Our target is a protein from Balneolaceae that contains a PIN domain and is predicted to bind nucleic acids. The sequence used, which may be just one domain of it, was: MAPKLLLDVNVCLDVLLDRKPFVSHSGKIFELGEEGKVALFISGLSFDTLFYVMRPQMGAKKSTDLLKLMLKHIAVAPVNQSVVSKALNANWKDLEDALQYYAALEQGCDFLISRNHTDFKTRELDKIKVLPPIQFLEESFNQK

The starting design was a minibinder of 67 residues: MLTQEEKFAIVGEIDEILARLAYARGLGDMELIQASVESPKLVKEYGYDRDPEEMARLILEDYLANR

Backbone model:
């Protein structure tokens, strides 16, 4: 019933590093996930990027603690053999974006949420929409 | 002069208190995450030698005022 959203790592970073002005919309999406109004996912590979960026700012312990807390409300989309194979065969310039996209497809996500949504080379037959946080909130939850 | 590790440890102590205060106020995990990401900045701004419970209260009130 609840729509399934894969979050681009940069959407997560907006919240975890308080990146203004983006944090307000990304933070609302986190809250909707905690409230059960959406089902949130993040690629397993994104945790490496999250920790790499967070650790210099707040230290290893706090970075780990915040990620554990986030994981109570956000599920992991696996990056298995099938996802990797599809991402490599897609020939995108940004392999990380391709991995997120195909992980979202394999997980059956309805949306991929990214501020760089135009960088995702969606195919017409794919049943996923890629859009930024503000557009998702406006279109799906009529946020003002 | 405090090392970066000592600064992180001070912020960590404050964050433990912040979590207890936030949950006592009925805040959820995502609200705690959002409040606590500001802890290093606010501790740096107000000083590392402030009473940890006082500092945690300041961080929580700042979050509540600005959310």
């Amino acid at each position: 019933m609840a729509p399934k959203l894969l979050l681009d790592v940069n959407v997560c970073l907006d919240v975890l590093l308080d990146r203004k002005p983006f944090v307000s919309h990304s933070g609302k999406i986190f809250e909707l996930g905690e409230e059960g109004k959406v089902a949130l996912f993040i690629s397993g590979l994104s945790f490496d990027t999250l920790f790499y960026v967070m650790r210099p700012q707040m230290g290893a312990k706090k970075s780990t603690d915040l990620l554990k807390l986030m994981l109570k409300h956000i599920a992991v989309a696996p990056v298995n053999q099938s996802v990797v194979s599809k991402a490599l065969n897609a020939n995108w310039k940004d392999l990380e974006d391709a991995l997120q996209y195909y992980a979202a497809l394999e997980q059956g996500c309805d949306f991929l949420i990214s501020r760089n949504h135009t960088d995702f080379k969606t195919r017409e037959l794919d049943k996923i929409k890629v859009l930024p946080p503000i557009q998702f909130l406006e279109e799906s939850f009529n946020q003002k | 002069m405090l090392t970066q590790e000592e600064k992180f440890a001070i912020v960590g102590e404050i964050d433990e208190i912040l979590a207890r205060l936030a949950y006592a106020r009925g805040l959820g995990d995502m609200e705690l995450i959002q409040a606590s990401v500001e802890s290093p900045k606010l501790v740096k701004e107000y000083g590392y030698d402030r009473d940890p419970e006082e500092m945690a209260r300041l961080i929580l009130e700042d979050y509540l005022a600005n959310r």

The site on the target was mostly helical. It offered hydrophobic side chains such as L16, F30, L69 and M70, along with the acids D18, E31 and E34 and the lysines K62 and K72. The binder met it mainly with its second helix, with some help from its first. All the structures and outcomes you will see were computed, not measured by experiment.

We began with Q4->L, in the binder's first helix, and predicted affinity decreased relative to the starting design. Neither side chain held a steady contact with the target. Elsewhere, the binder's I33 and V37 gained packing while its D29 lost a backbone hydrogen bond to the target's E34, but these distant shifts offered no clear explanation.

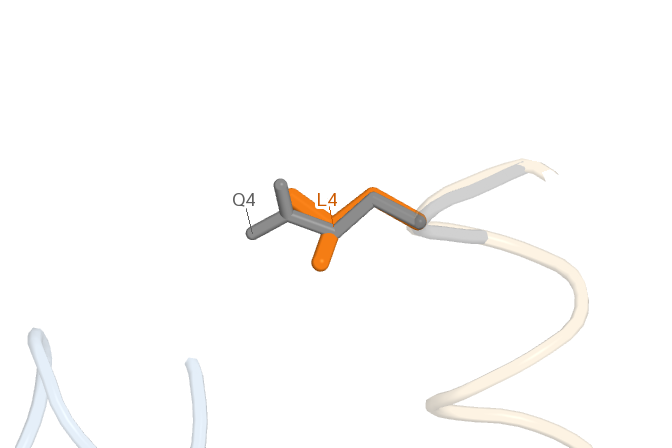
Q4->L, with the old binder laid onto the new pose and no target residue near enough to draw; close-ups show the old side chain in gray, the new in orange and target residues in blue. The close-ups each come from a single predicted structure, whose polar contacts are dashed; the text counts only contacts that most of the models share.

The next candidate, D15->N, was predicted to be highly unfavorable. The aspartate, also in the first helix, had formed a salt bridge with the target's K62, and with asparagine the binder could not be placed reliably. The two side chains are nearly the same shape, so the missing charge was the likely cause.

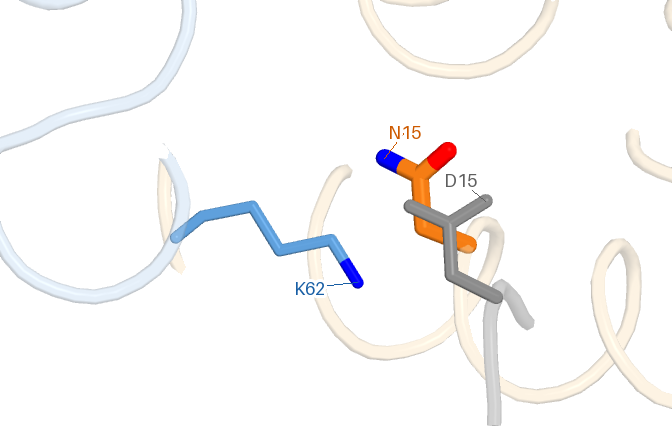
D15->N, shown with the target's K62.

The D29->S variant looked like a worse binder in the prediction. From the second helix, D29 had made a salt bridge with the target's K72, hydrogen-bonded to H73 and rested against L69 and H73. Serine kept only the backbone hydrogen bond to E34. Removing an acid from beside the acidic E34 apparently did not repay those losses.

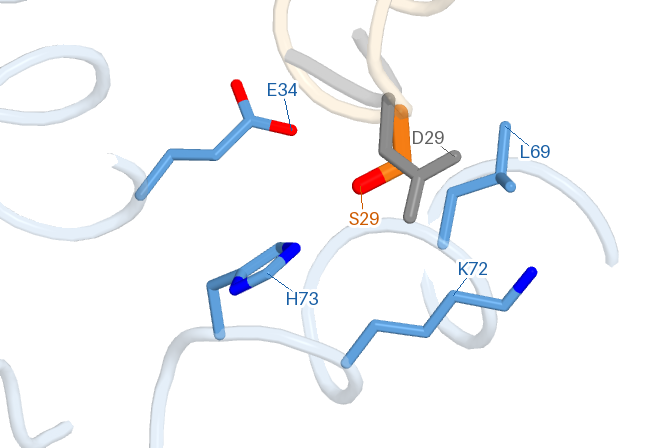
D29->S, shown with the target's E34, L69, K72 and H73.

With S36->M in place, the binder was predicted to roughly match the best design so far, still the starting one. Methionine preserved this second-helix position's backbone hydrogen bond to the target's K62 and added packing against K62 and L66. There seemed to be room for a larger side chain, but no reward, and serine stayed.

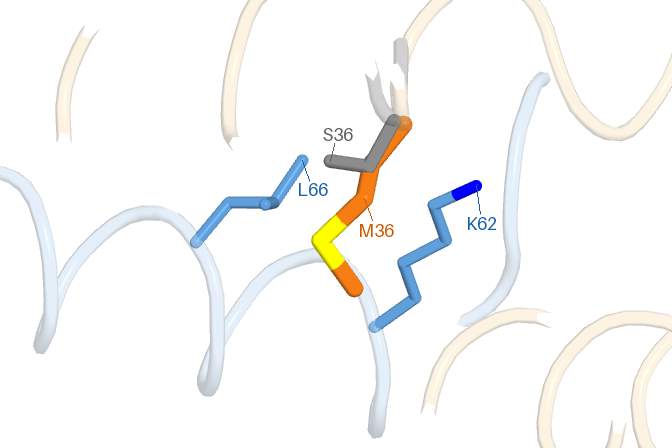
S36->M, shown with the target's K62 and L66.

For E31->Q, the computed interface was likely better than that of the best design so far. The binder's glutamate, in the second helix, had only grazed the target's E34. Glutamine settled against the target's own E31, as did the neighboring binder residue M30. Dropping a negative charge near two target acids plausibly eased repulsion, and this mutation was carried forward.

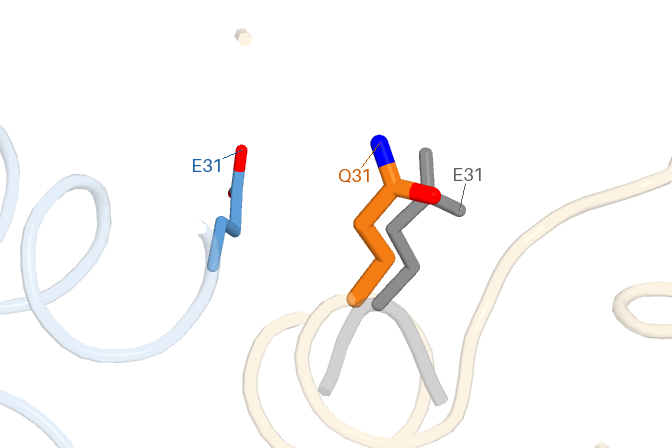
The binder's E31->Q, shown with the target's E31.

The predicted effect of M30->Y, next door, was weaker binding. Methionine had nestled among the target's F30, E31, E34, M70, H73 and I74. Tyrosine reached toward V15 and hydrogen-bonded to the backbone of G27, but gave up M70, H73 and I74, and the binder's Q31 and Q34 lost their contacts with the target's E31. A rigid ring probably suited this pocket less well than a flexible chain.

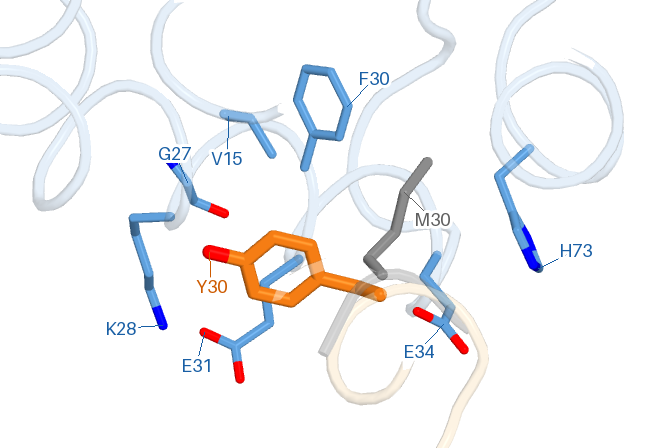
M30->Y, shown with target residues including V15, G27, F30, E31, E34 and H73.

With Q34->R, further along the same helix, predicted affinity was about level with the best design so far. Glutamine had lain against the target's G27 and hydrogen-bonded to its E31, whereas arginine merely brushed those two, V15 and V23. The contacts did not explain why that loss cost so little, and glutamine was retained.

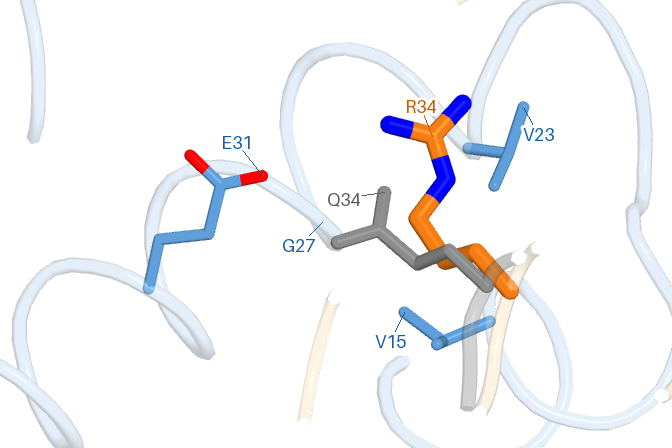
Q34->R, shown with the target's V15, V23, G27 and E31.

Back at position 36, S36->D came out as unfavorable in the prediction. Yet aspartate kept the backbone hydrogen bond to the target's K62, added a salt bridge to it and touched L66. Since methionine had been tolerated here, perhaps the trouble was putting a charge against a leucine, or near the binder's D15, which already paired with that lysine.

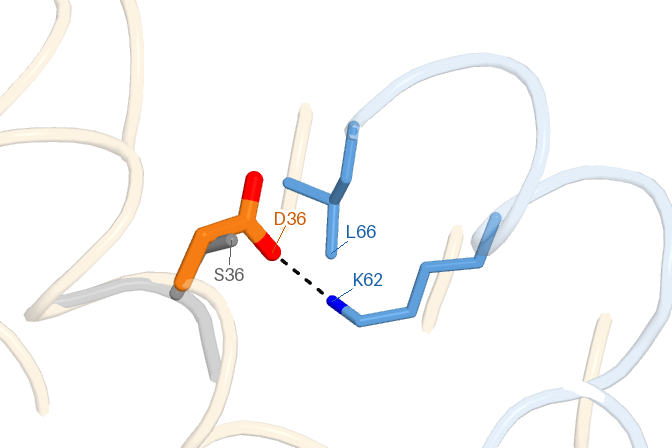
S36->D, shown with the target's K62 and L66.

The I33->L variant was modelled as a better binder than the best design so far. In the middle of the second helix, isoleucine had packed against the target's L69 and M70. Leucine kept M70 and reached L16, while the binder's M30 picked up L69 and let go of I74. Moving the branch point probably fitted this hydrophobic patch better, and leucine also tends to favor helices. It joined Q31 in the design.

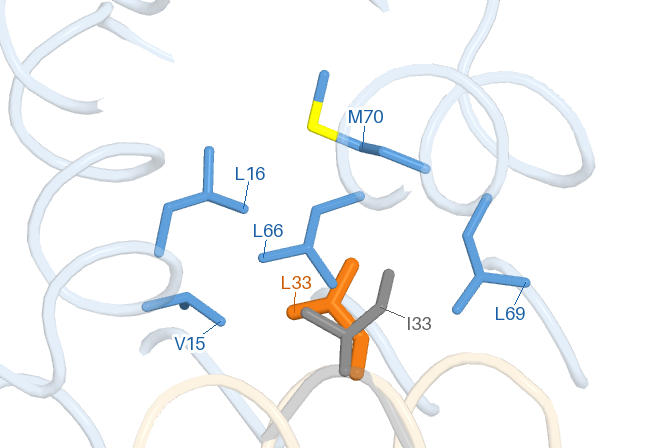
I33->L, shown with the target's V15, L16, L66, L69 and M70.

With L32->D in place, the binder was predicted to fall far short of the best design so far. Leucine had rested on the target's L69, and the aspartate variant yielded no trustworthy pose. Replacing a hydrophobic partner of L69 with a charge that prefers water was presumably too costly.

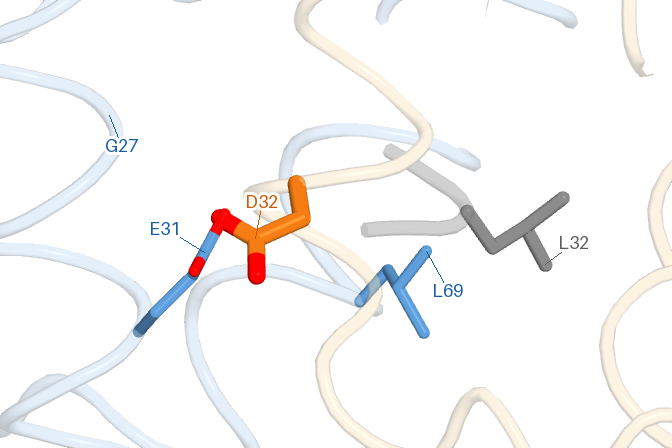
L32->D, with the variant laid onto the earlier design's pose, shown with the target's G27, E31 and L69.

For F8->R, the computed interface was likely on a par with that of the best design so far. From the first helix, phenylalanine had covered the target's Q57, M58 and G59, and arginine still reached M58 and G59. Its long chain could apparently stand in for the ring, but with no gain, F8 stayed.

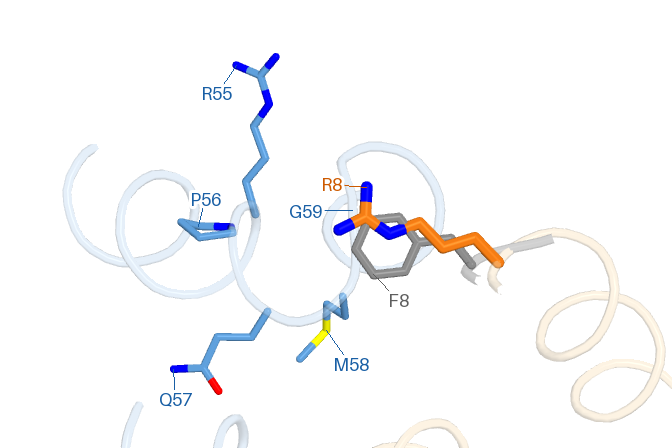
F8->R, shown with the target's R55 through G59.

The expected effect of D29->Y was much weaker binding. Tyrosine removed the acid that had engaged the target's K72 and H73, and no dependable pose emerged. Serine had also fared worse here, which suggested that the carboxylate mattered, and the ring's bulk may have added to the damage.

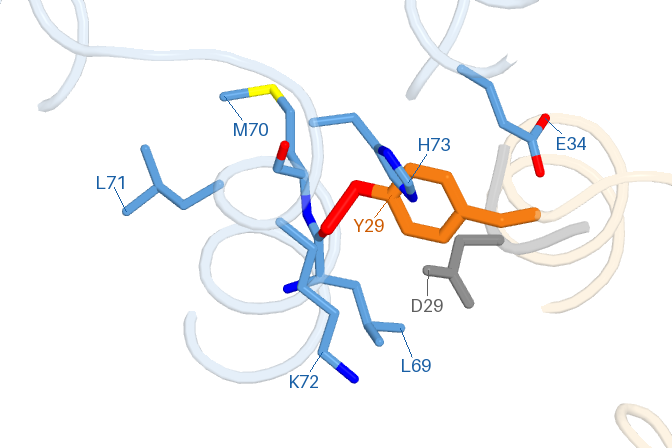
D29->Y, shown with the target's E34 and L69 through H73.

With D15->E, predicted affinity dropped far below the best design so far. Glutamate kept the salt bridge to the target's K62 and even packed against it, but the binder's S36 lost a hydrogen bond to that lysine and P40 lost contact with it. One extra methylene may have held K62 away from these partners. Taken with the asparagine result, this suggested that both charge and length counted.

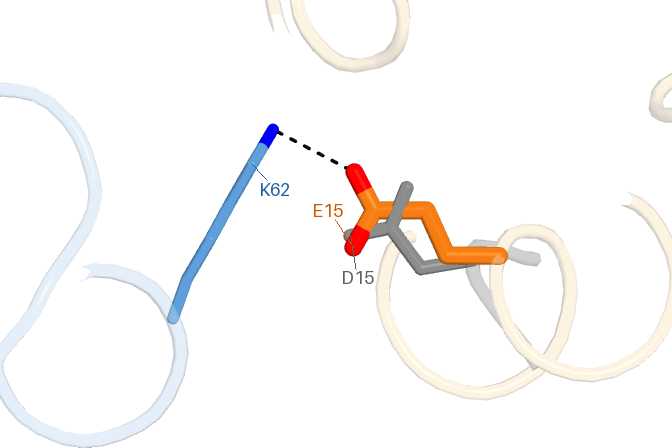
D15->E, shown with the target's K62.

Q34->R then came up again, now with L33 present, and was predicted to have essentially no effect. This time arginine stayed against the target's G27 and replaced glutamine's hydrogen bond to E31 with a salt bridge. One polar contact seemed about as good as the other, so glutamine remained.

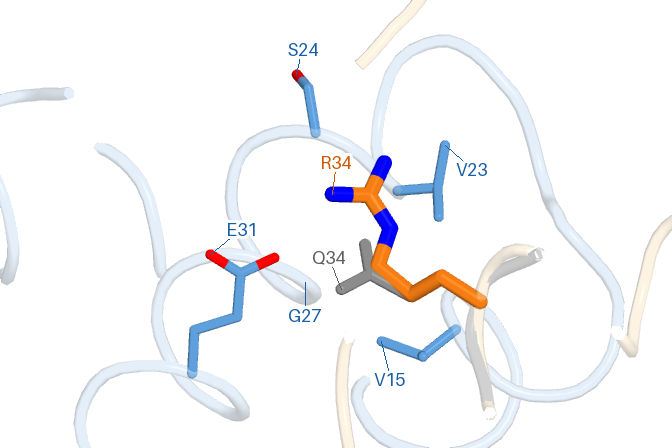
Q34->R, shown with the target's V15, V23, S24, G27 and E31.

In the prediction, the R67->K variant looked like neither a better nor a worse binder. At the binder's C-terminal tail, arginine had made no lasting contact, while lysine formed a salt bridge with the target's E31. An ion pair from a presumably mobile chain end may be worth little, and the mutation was not kept.

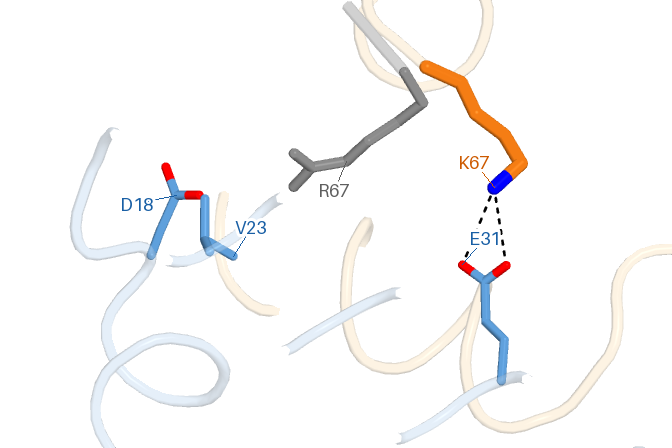
R67->K, shown with the target's D18, V23 and E31.

With E38->I in place, the binder was predicted to outbind the best design so far. The second-helix glutamate had pressed against the target's D18, putting two negative charges together. Isoleucine kept the packing without the charge, so relief of repulsion was the likely benefit. This mutation was kept.

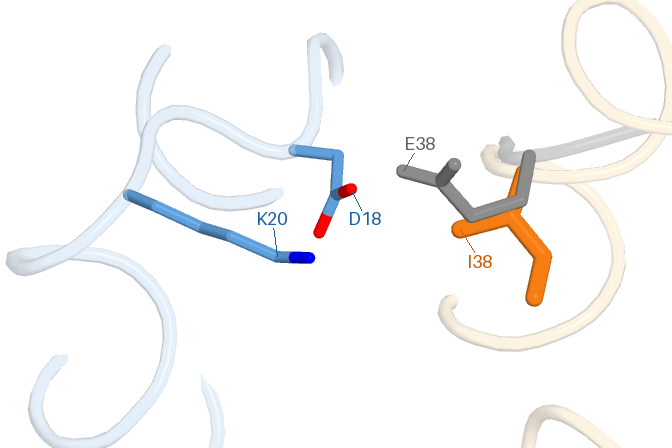
E38->I, shown with the target's D18 and K20.

That gave us the overall best design, carrying E31->Q, I33->L and E38->I. It had a confidently modelled interface and was predicted to bind far better than the start. Its sequence was: MLTQEEKFAIVGEIDEILARLAYARGLGDMQLLQASVISPKLVKEYGYDRDPEEMARLILEDYLANR

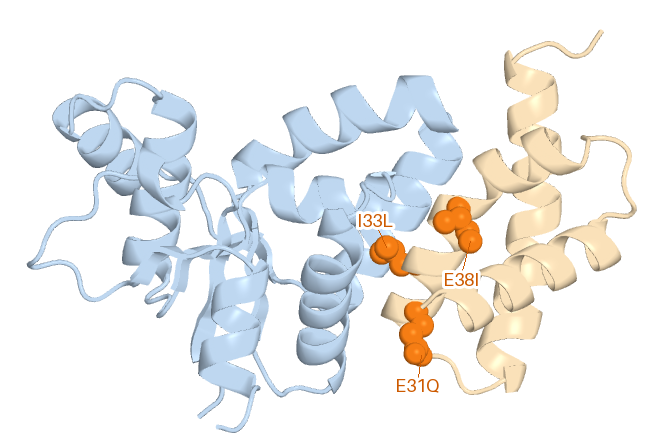
The final complex, with the target in pale blue, the binder in pale orange and the side chains that differ from the start as orange spheres.

So what did this target want from a binder? The predictions favored a hydrophobic center on the second helix: flexible methionine at 30, leucine at 32 against the target's L69, and leucine at 33 against its L16 and M70. They also favored two aspartates, the binder's D15 for the target's K62 and the binder's D29 for its K72 and H73. Where the binder approached the target's acids, uncharged side chains did better than glutamate, with glutamine at 31 and isoleucine at 38. Positions 8, 34 and 67 tolerated the substitutions tried, and 36 accepted methionine.

The predictions argued against replacing either aspartate, even with glutamate at 15, against an acid at 32 or 36, against tyrosine at 30 and, for unclear reasons, against leucine at 4. Adding a salt bridge never brought a predicted gain by itself. What they favored was refining the hydrophobic fit and taking negative charge away from the target's acids.